# Side-chain changes in a minibinder against a bacterial cupin

The target was a bacterial cupin type-2 domain-containing protein.

Target sequence: MAKITEHKGYQHDLPDHPGYHIPKPDPDKHPDPNIVTVQDGVPIKYADCEGIGVRIVHPTNPNAPSENFGLVLFYIPPHVALAPGHHATEEAYVIIEGTGRMTFANDERDVKKGDFIHLPPWCTHGIENTGNETLVVMICTSPPNP

Starting binder sequence: GFTKEERKRRLRKLAVVVRVLINNAGGIDLKEASDQLIVFLRPHEGVPEIKAAIDEHGRIRNGPPSVILSWLKDALKVIERIIAQ

Predicted starting complex, target first:
């Protein structure tokens, strides 16, 4: 059993991260983790976009109020397609359940449970649920999206 | 159509979303959320109770938030009953 009385963890020798909030360690205060389930999340229905999101780790979820990134579970009904778009926010999709087909500026790809899709800033991307069950996608964003 | 176990598995996932909506009803556009929920339910409309819930939504979808919330709670009960069978 470890007793942690000071912040002696590793330190990054990386360059400054403009736009990120990274507080200096407090030797007298060890932040606690936030441990949540989907039921502790905050739903979001984006205007003019099919599907329902649940913000799990996100600035707008008081149960896990992240500052530097967001994790949203996005639920897409069977055979529903989301039109391609692009934005400054960097994202990653992790296919949690179901099957789909993604559309990019210059390509299309089938995706399935266990796939990881990195979406650089301005990467055009759309996704269609090609299956008969809900397509569940974990969307990691940096910075956190609305 | 789905087998009984396929339907239950899909409805268990949907129930999670419906519970989150109910628990956060004051912070979301219930009309838009409930309209979207119909899209998730439609594959199950062969089940009479789900068909009835979809039809009732058509009647109340433009009503006040309290009526839509009541519908969400009723829809969850239907889903949970089917899962328990």
């Amino acid at each position: 059993m470890a007793k942690i009385t000071e912040h002696k963890g590793y330190q990054h020798d990386l360059p400054d991260h403009p736009g990120y909030h990274i507080p200096k360690p407090d030797p007298d205060k060890h932040p606690d983790p936030n441990i949540v389930t989907v039921q502790d999340g905050v739903p979001i229905k984006y205007a003019d976009c099919e599907g329902i999101g649940v913000r799990i780790v996100h600035p707008t979820n008081p149960n896990a109020p992240s500052e530097n990134f967001g994790l949203v579970l996005f639920y897409i009904p069977p055979h529903v397609a989301l039109a391609p778009g692009h934005h400054a926010t960097e994202e990653a999709y992790v296919i949690i359940e179901g099957t789909g087909r993604m559309t990019f500026a210059n390509d299309e790809r089938d995706v399935k449970k266990g796939d990881f899709i990195h979406l650089p800033p301005w990467c055009t991307h759309g996704i269609e649920n090609t299956g008969n069950e809900t397509l569940v996608v974990m969307i990691c964003t940096s910075p956190p999206n609305p | 159509g789905f087998t009984k176990e396929e339907r239950k598995r899909r409805l268990r996932k949907l129930a999670v979303v419906v519970r989150v909506l109910i628990n956060n009803a004051g912070g979301i556009d219930l009309k838009e959320a409930s309209d979207q929920l119909i899209v998730f339910l439609r594959p199950h409309e062969g089940v009479p109770e789900i068909k009835a819930a979809i039809d009732e939504h058509g009647r109340i979808r433009n009503g006040p938030p309290s009526v839509i919330l009541s519908w969400l709670k009723d829809a969850l009960k239907v889903i949970e009953r089917i899962i328990a069978q």

All structures and effects on binding were predicted by computer, and none was measured.

## Step 1: F40S

Predicted affinity fell sharply with F40S, in the binder's second helix. The phenyl ring had rested against target residues I52, Y75, I76, P77 and T134, a largely nonpolar patch. The variant could not be placed reliably on the target, but a small, polar serine probably left much of that patch uncovered. F40 was retained.

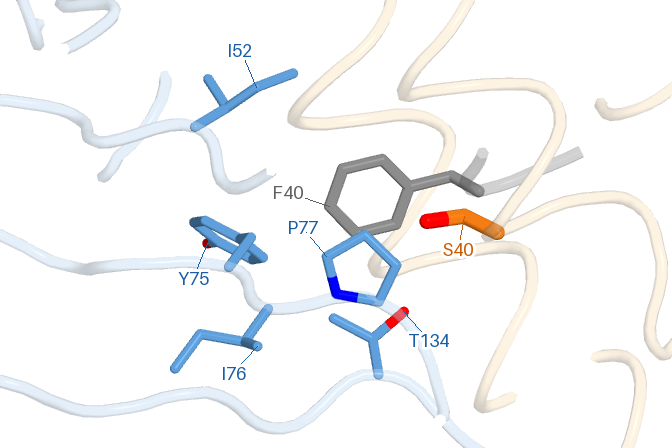
F40S is shown with the old side chain in gray, the new one in orange and target residues I52, Y75, I76, P77 and T134 in blue. In every panel, a dashed line is a polar contact in that particular model; only those that persist from model to model count as bonds in the text.

## Step 2: N24I

The first-helix change N24I ranked worse than the starting design and was dropped. The asparagine had lain against target P43. Although isoleucine might seem a suitable partner for a proline ring, the modelled complex was uncertain, and the contacts did not explain the loss.

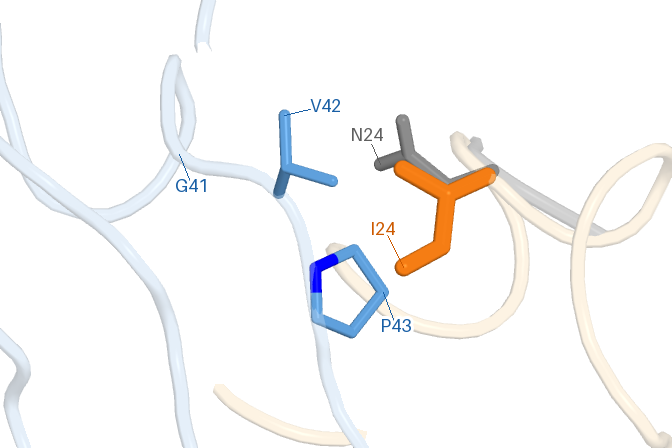
N24I is overlaid on the earlier design's pose, beside target G41, V42 and P43.

## Step 3: V17R

V17R, also in the first helix, was computed to be strongly unfavorable. Valine had packed against target I52 and Y75, on the same patch as binder F40. No dependable arrangement emerged for arginine, whose length and charge were presumably hard to accommodate there. Valine stayed.

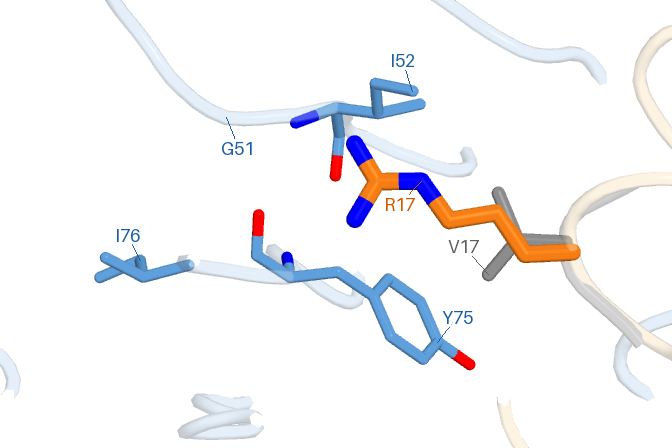
V17R is superimposed on the earlier design's pose, with target G51, I52, Y75 and I76.

## Step 4: V16N

Predicted binding was reduced by V16N, and the change was set aside. This first-helix valine had touched target V38 while its backbone hydrogen-bonded to target Q39. The variant's placement was unclear, but a polar amide was plausibly a poorer partner for the methyl groups of V38.

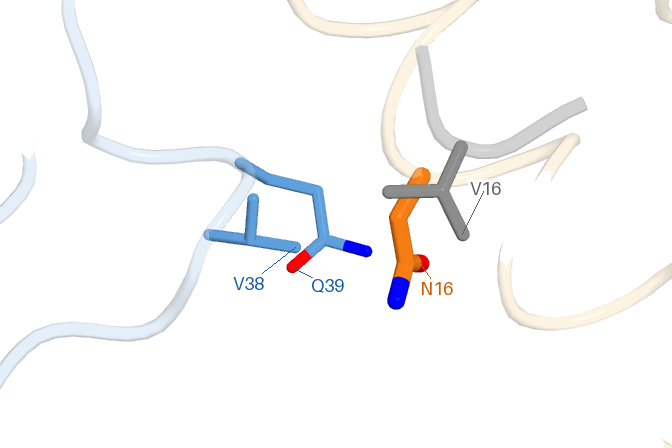
V16N appears beside target V38 and Q39.

## Step 5: R19T/N23Q

The first-helix pair R19T/N23Q ranked worse than the starting design. Binder R19 had packed against target Q39, which binder N23 only grazed. Threonine may have been too short to reach it, but the new contacts were uncertain and the effects of the changes could not be separated. Neither was kept.

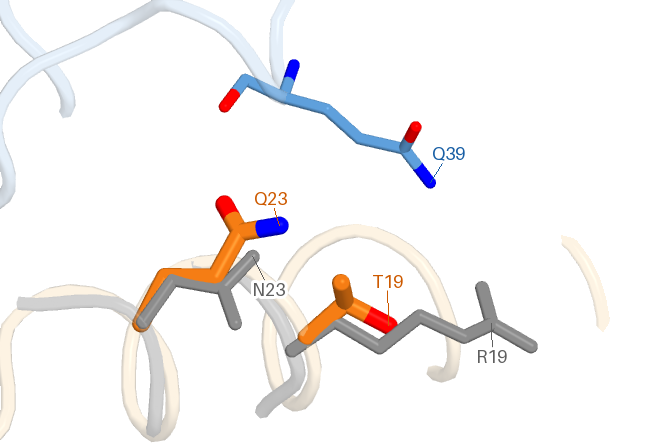
R19T/N23Q is shown with target Q39.

## Step 6: K13Y/I28L

With K13Y/I28L, predicted affinity fell, and the starting design stood. K13, in the binder's first helix, had formed salt bridges with target E97 and E133. I28, in the following loop, had lain along target P43, I44 and K45. The variant had no trustworthy binding geometry. Removing a positive charge beside the glutamates was a plausible cost, though the loop change may also have mattered.

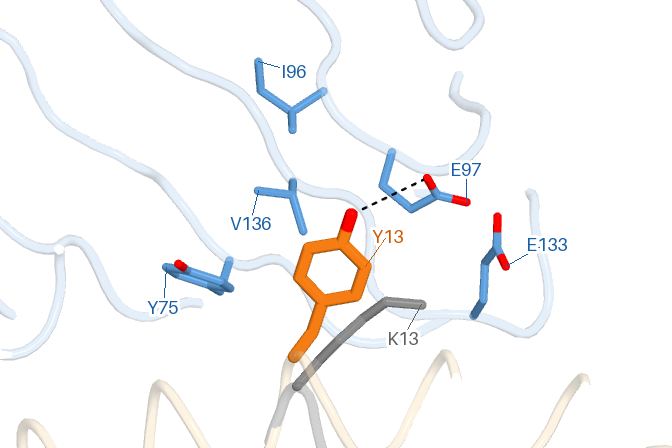
K13Y is shown among target Y75, I96, E97, E133 and V136.

## Step 7: F40T

F40T ranked far worse and was rejected. As with serine, the binder's position on the target was left in doubt. Threonine's extra methyl group was apparently no substitute for a ring that spanned target I52, Y75, I76, P77 and T134.

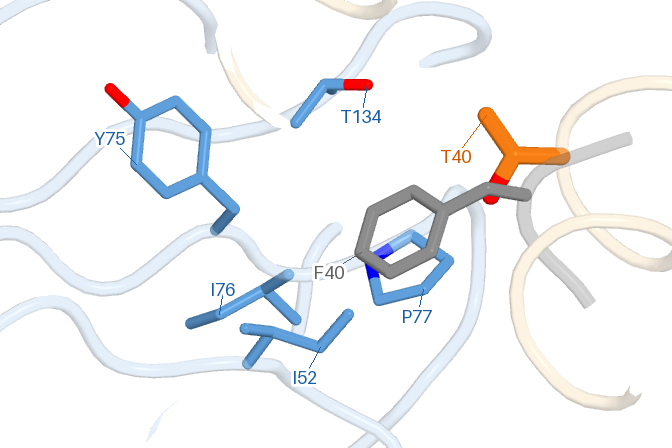
F40T is drawn against target I52, Y75, I76, P77 and T134.

## Step 8: V16T/V39A

Predicted binding was essentially unchanged by V16T/V39A. Threonine, similar in shape to valine, still met target V38, although the backbone hydrogen bond to target Q39 disappeared. In the second helix, alanine still reached target P77. Elsewhere, binder P43 gained contact with target P78, and binder Q36 stopped packing against target G51. These modest shifts may have balanced out, and the starting design remained the best design so far.

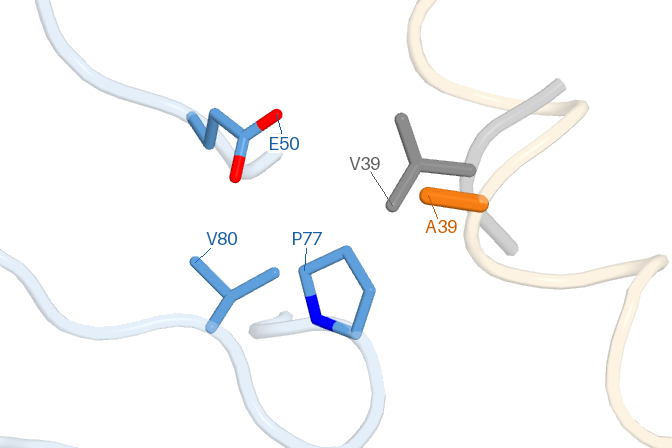
V39A appears with target E50, P77 and V80.

## Step 9: A33Y

Predicted affinity rose sharply with A33Y, in the second helix. Alanine had scarcely reached target K45 and I52. Tyrosine packed against both, extended to target P43 and I44, and hydrogen-bonded to the backbone of I44 and K45. The ring probably filled space that the methyl group had left empty.

Binder E32 and P43 also gained contacts with target K45 and P78, respectively, while binder V20 lost contact with target Q39. This variant became the best design so far.

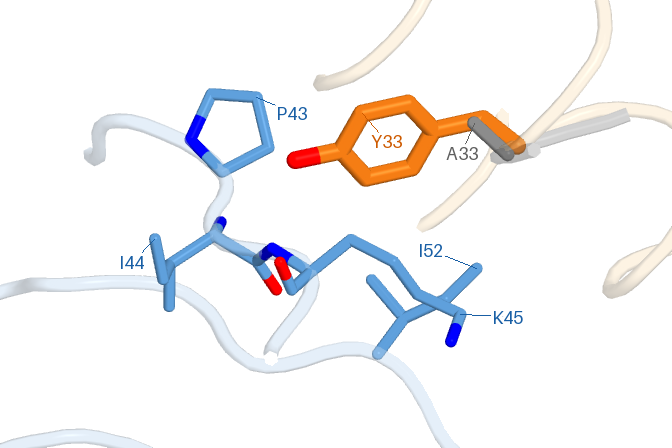
A33Y is shown beside target P43, I44, K45 and I52.

## Step 10: V16N/I28Y

Added to the A33Y design, V16N/I28Y was computed to be strongly unfavorable and was not kept. Asparagine still touched target V38 and made a hydrogen bond to target Q39, while the loop tyrosine preserved the contact with target P43. These contacts did not account for the decline. V16N had been unfavorable alone, but the share of I28Y was unknown.

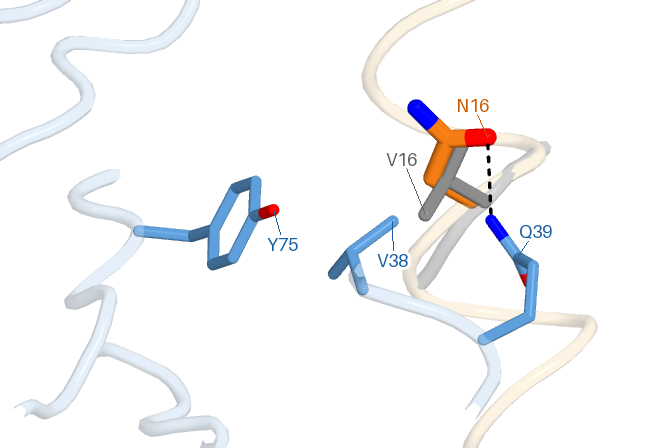
V16N is drawn with target V38, Q39 and Y75.

## Step 11: V16T/Q36I

V16T/Q36I ranked about level with the A33Y design, which stayed in place. Threonine again met target V38. In the second helix, isoleucine kept glutamine's packing against target K45, E50 and I52, but lost the contact and hydrogen bond with the backbone of target G51. Binder F40 also lost touch with target I76 and T134. In possible compensation, binder N23 hydrogen-bonded to the backbone of target Q39, and binder V39 reached target E50.

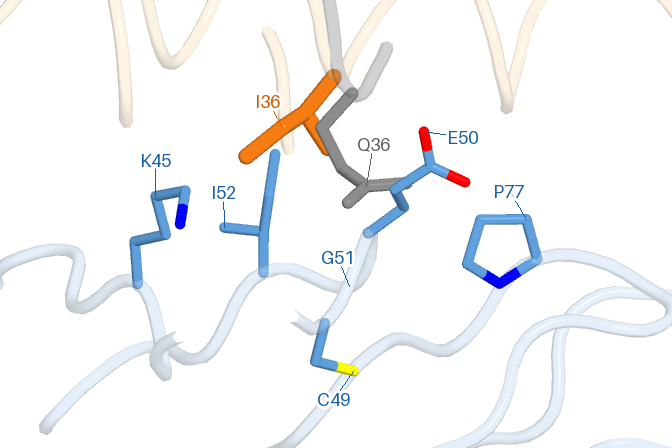
Q36I is shown among target K45, C49, E50, G51, I52 and P77.

## Step 12: F40V

F40V greatly reduced predicted binding and was discarded. No reliable complex was obtained. Because valine is nonpolar, the result suggested that polarity alone had not explained the serine and threonine results. The patch around target Y75 and P77 seemed to need the size or flat face of the ring.

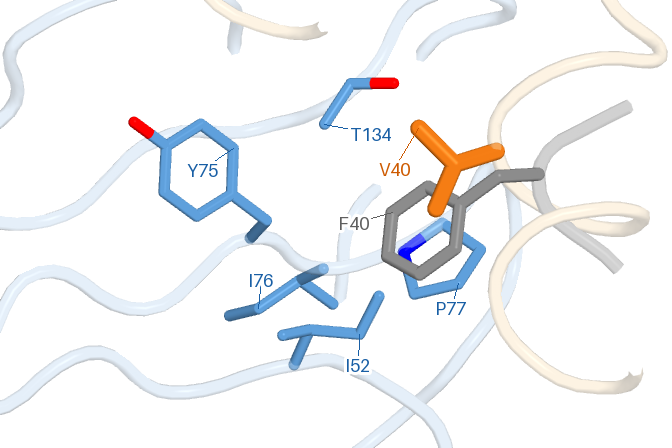
F40V appears against target I52, Y75, I76, P77 and T134.

## Step 13: K13Y

On its own, K13Y ranked far worse than the A33Y design. Tyrosine packed against target Y75, E97 and V136 and hydrogen-bonded to E97, but the salt bridges to target E97 and E133 were gone. Binder V20 and Q36 lost packing against target V38 and G51, respectively, although binder N23 gained a hydrogen bond to the backbone of target Q39. The added contacts apparently could not replace charge pairing at this acidic site, and lysine was retained.

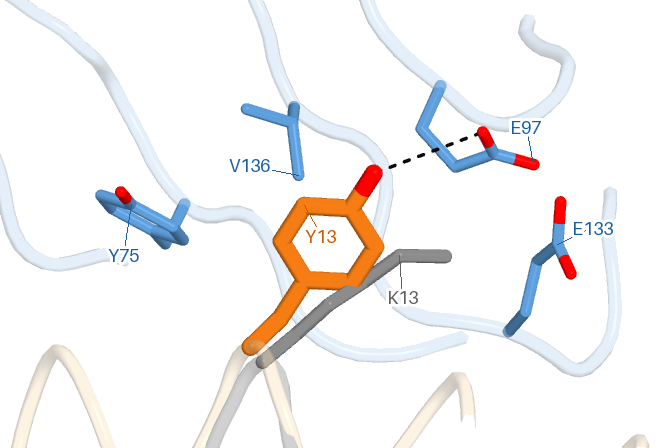
K13Y is drawn with target Y75, E97, E133 and V136.

## Step 14: N23I

Predicted affinity fell steeply with the first-helix change N23I, which was not carried forward. Asparagine had only brushed target Q39, and the variant could not be positioned with confidence, so the size of the loss was unexplained. The hydrogen bond that N23 made in some other variants hinted at a role for its amide.

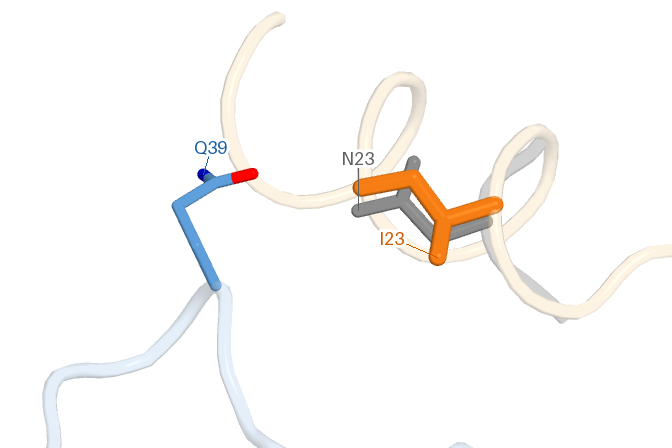
N23I is laid onto the earlier design's pose, next to target Q39.

## Step 15: Y33F/V39L

Predicted binding was improved by Y33F/V39L, both in the second helix. Phenylalanine kept the packing against target P43, I44, K45 and I52 without tyrosine's hydrogen bonds, suggesting that the ring mattered more than the hydroxyl. The longer leucine reached target E50 as well as P77. Binder V20 regained contact with target Q39, while binder Q36 lost its packing against target G51. Neither change could be credited alone, and both entered the best design so far.

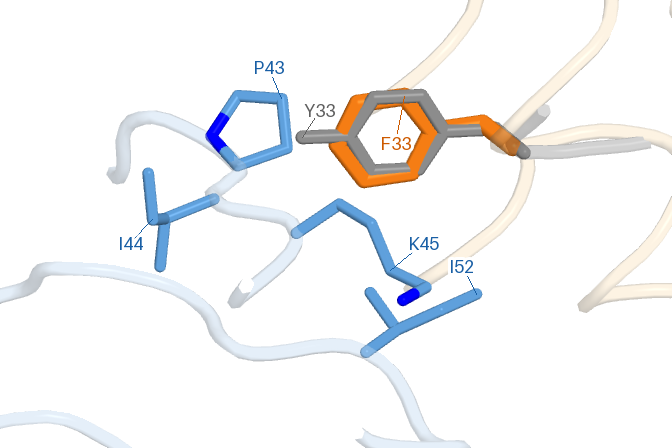
Y33F is shown against target P43, I44, K45 and I52.

## Step 16: Q36I

In the design carrying F33 and L39, Q36I was computed to be unfavorable. Isoleucine packed against target K45, E50, G51 and I52 but could not supply glutamine's hydrogen bond to the G51 backbone. Binder V20 also lost contact with target Q39. The missing bond may have carried a cost that was offset in step 11, where V16T accompanied the change and the neighboring residues differed. Q36 stayed.

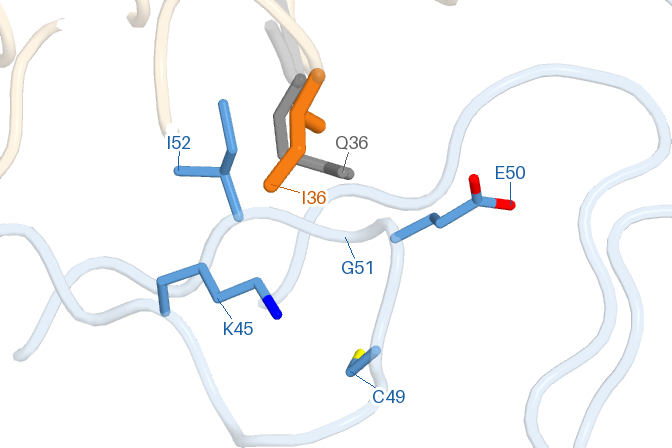
Q36I appears with target K45, C49, E50, G51 and I52.

## Step 17: R10D

The first-helix charge reversal R10D ranked far better and was kept. Arginine had formed a salt bridge with target E133. Aspartate still packed against that residue, despite their like charges, and hydrogen-bonded to both the backbone and the side chain of target T134.

Nearby, binder K13 gained a salt bridge with target E133, and binder F2 met target N132. Against this, binder R9 lost a salt bridge with target E97, and binder E6 came close to the similarly charged target E133. The shorter side chain may have allowed a closer fit, with hydrogen bonds and neighboring positive charges outweighing the repulsion.

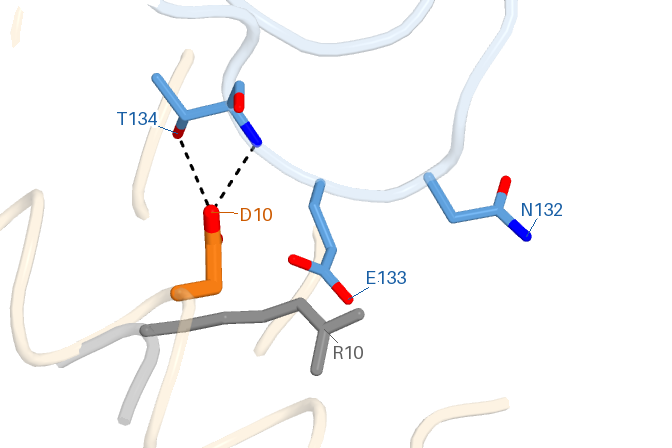
R10D is shown beside target N132, E133 and T134.

## The resulting design: R10D/A33F/V39L

The best design overall carried R10D/A33F/V39L. It ranked far better than the start, and its interface was predicted with confidence.

Final binder sequence: GFTKEERKRDLRKLAVVVRVLINNAGGIDLKEFSDQLILFLRPHEGVPEIKAAIDEHGRIRNGPPSVILSWLKDALKVIERIIAQ

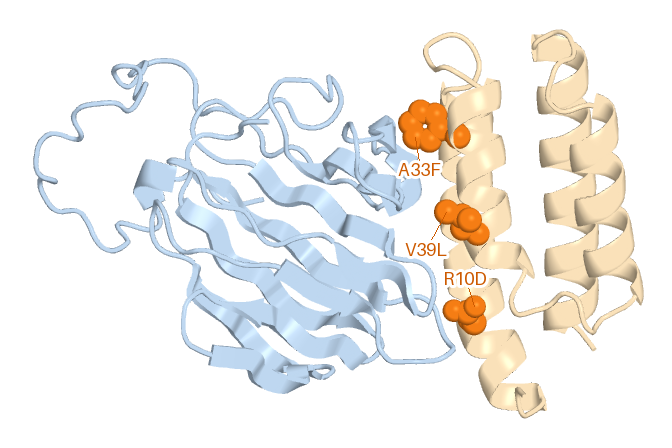
The final complex is shown with the target in pale blue, the binder in pale orange and the side chains that differ from the start as orange spheres.

## What the target favored in a binder

The predictions favored a nonpolar core with aromatic rings at binder positions 33 and 40, the former against target P43 to K45 and I52, the latter against target I52, Y75 to P77 and T134. Binder V17 and V20 completed this core. Position 16 suited valine and, in paired changes, tolerated threonine. Leucine at 39 was favorable in combination with F33.

Around the core, the predictions favored specific polar partners: lysine at binder position 13 near target E97 and E133, aspartate at 10 for hydrogen bonds to target T134, and amides at 23, 24 and 36, which in the final model bonded to the target backbone at Q39, G41 and G51, respectively.

The changes to avoid, on these predictions, were small residues at binder position 40, arginine at 17, asparagine at 16, tyrosine at 13 and isoleucine at 23 or 24. Isoleucine at 36 was at best neutral.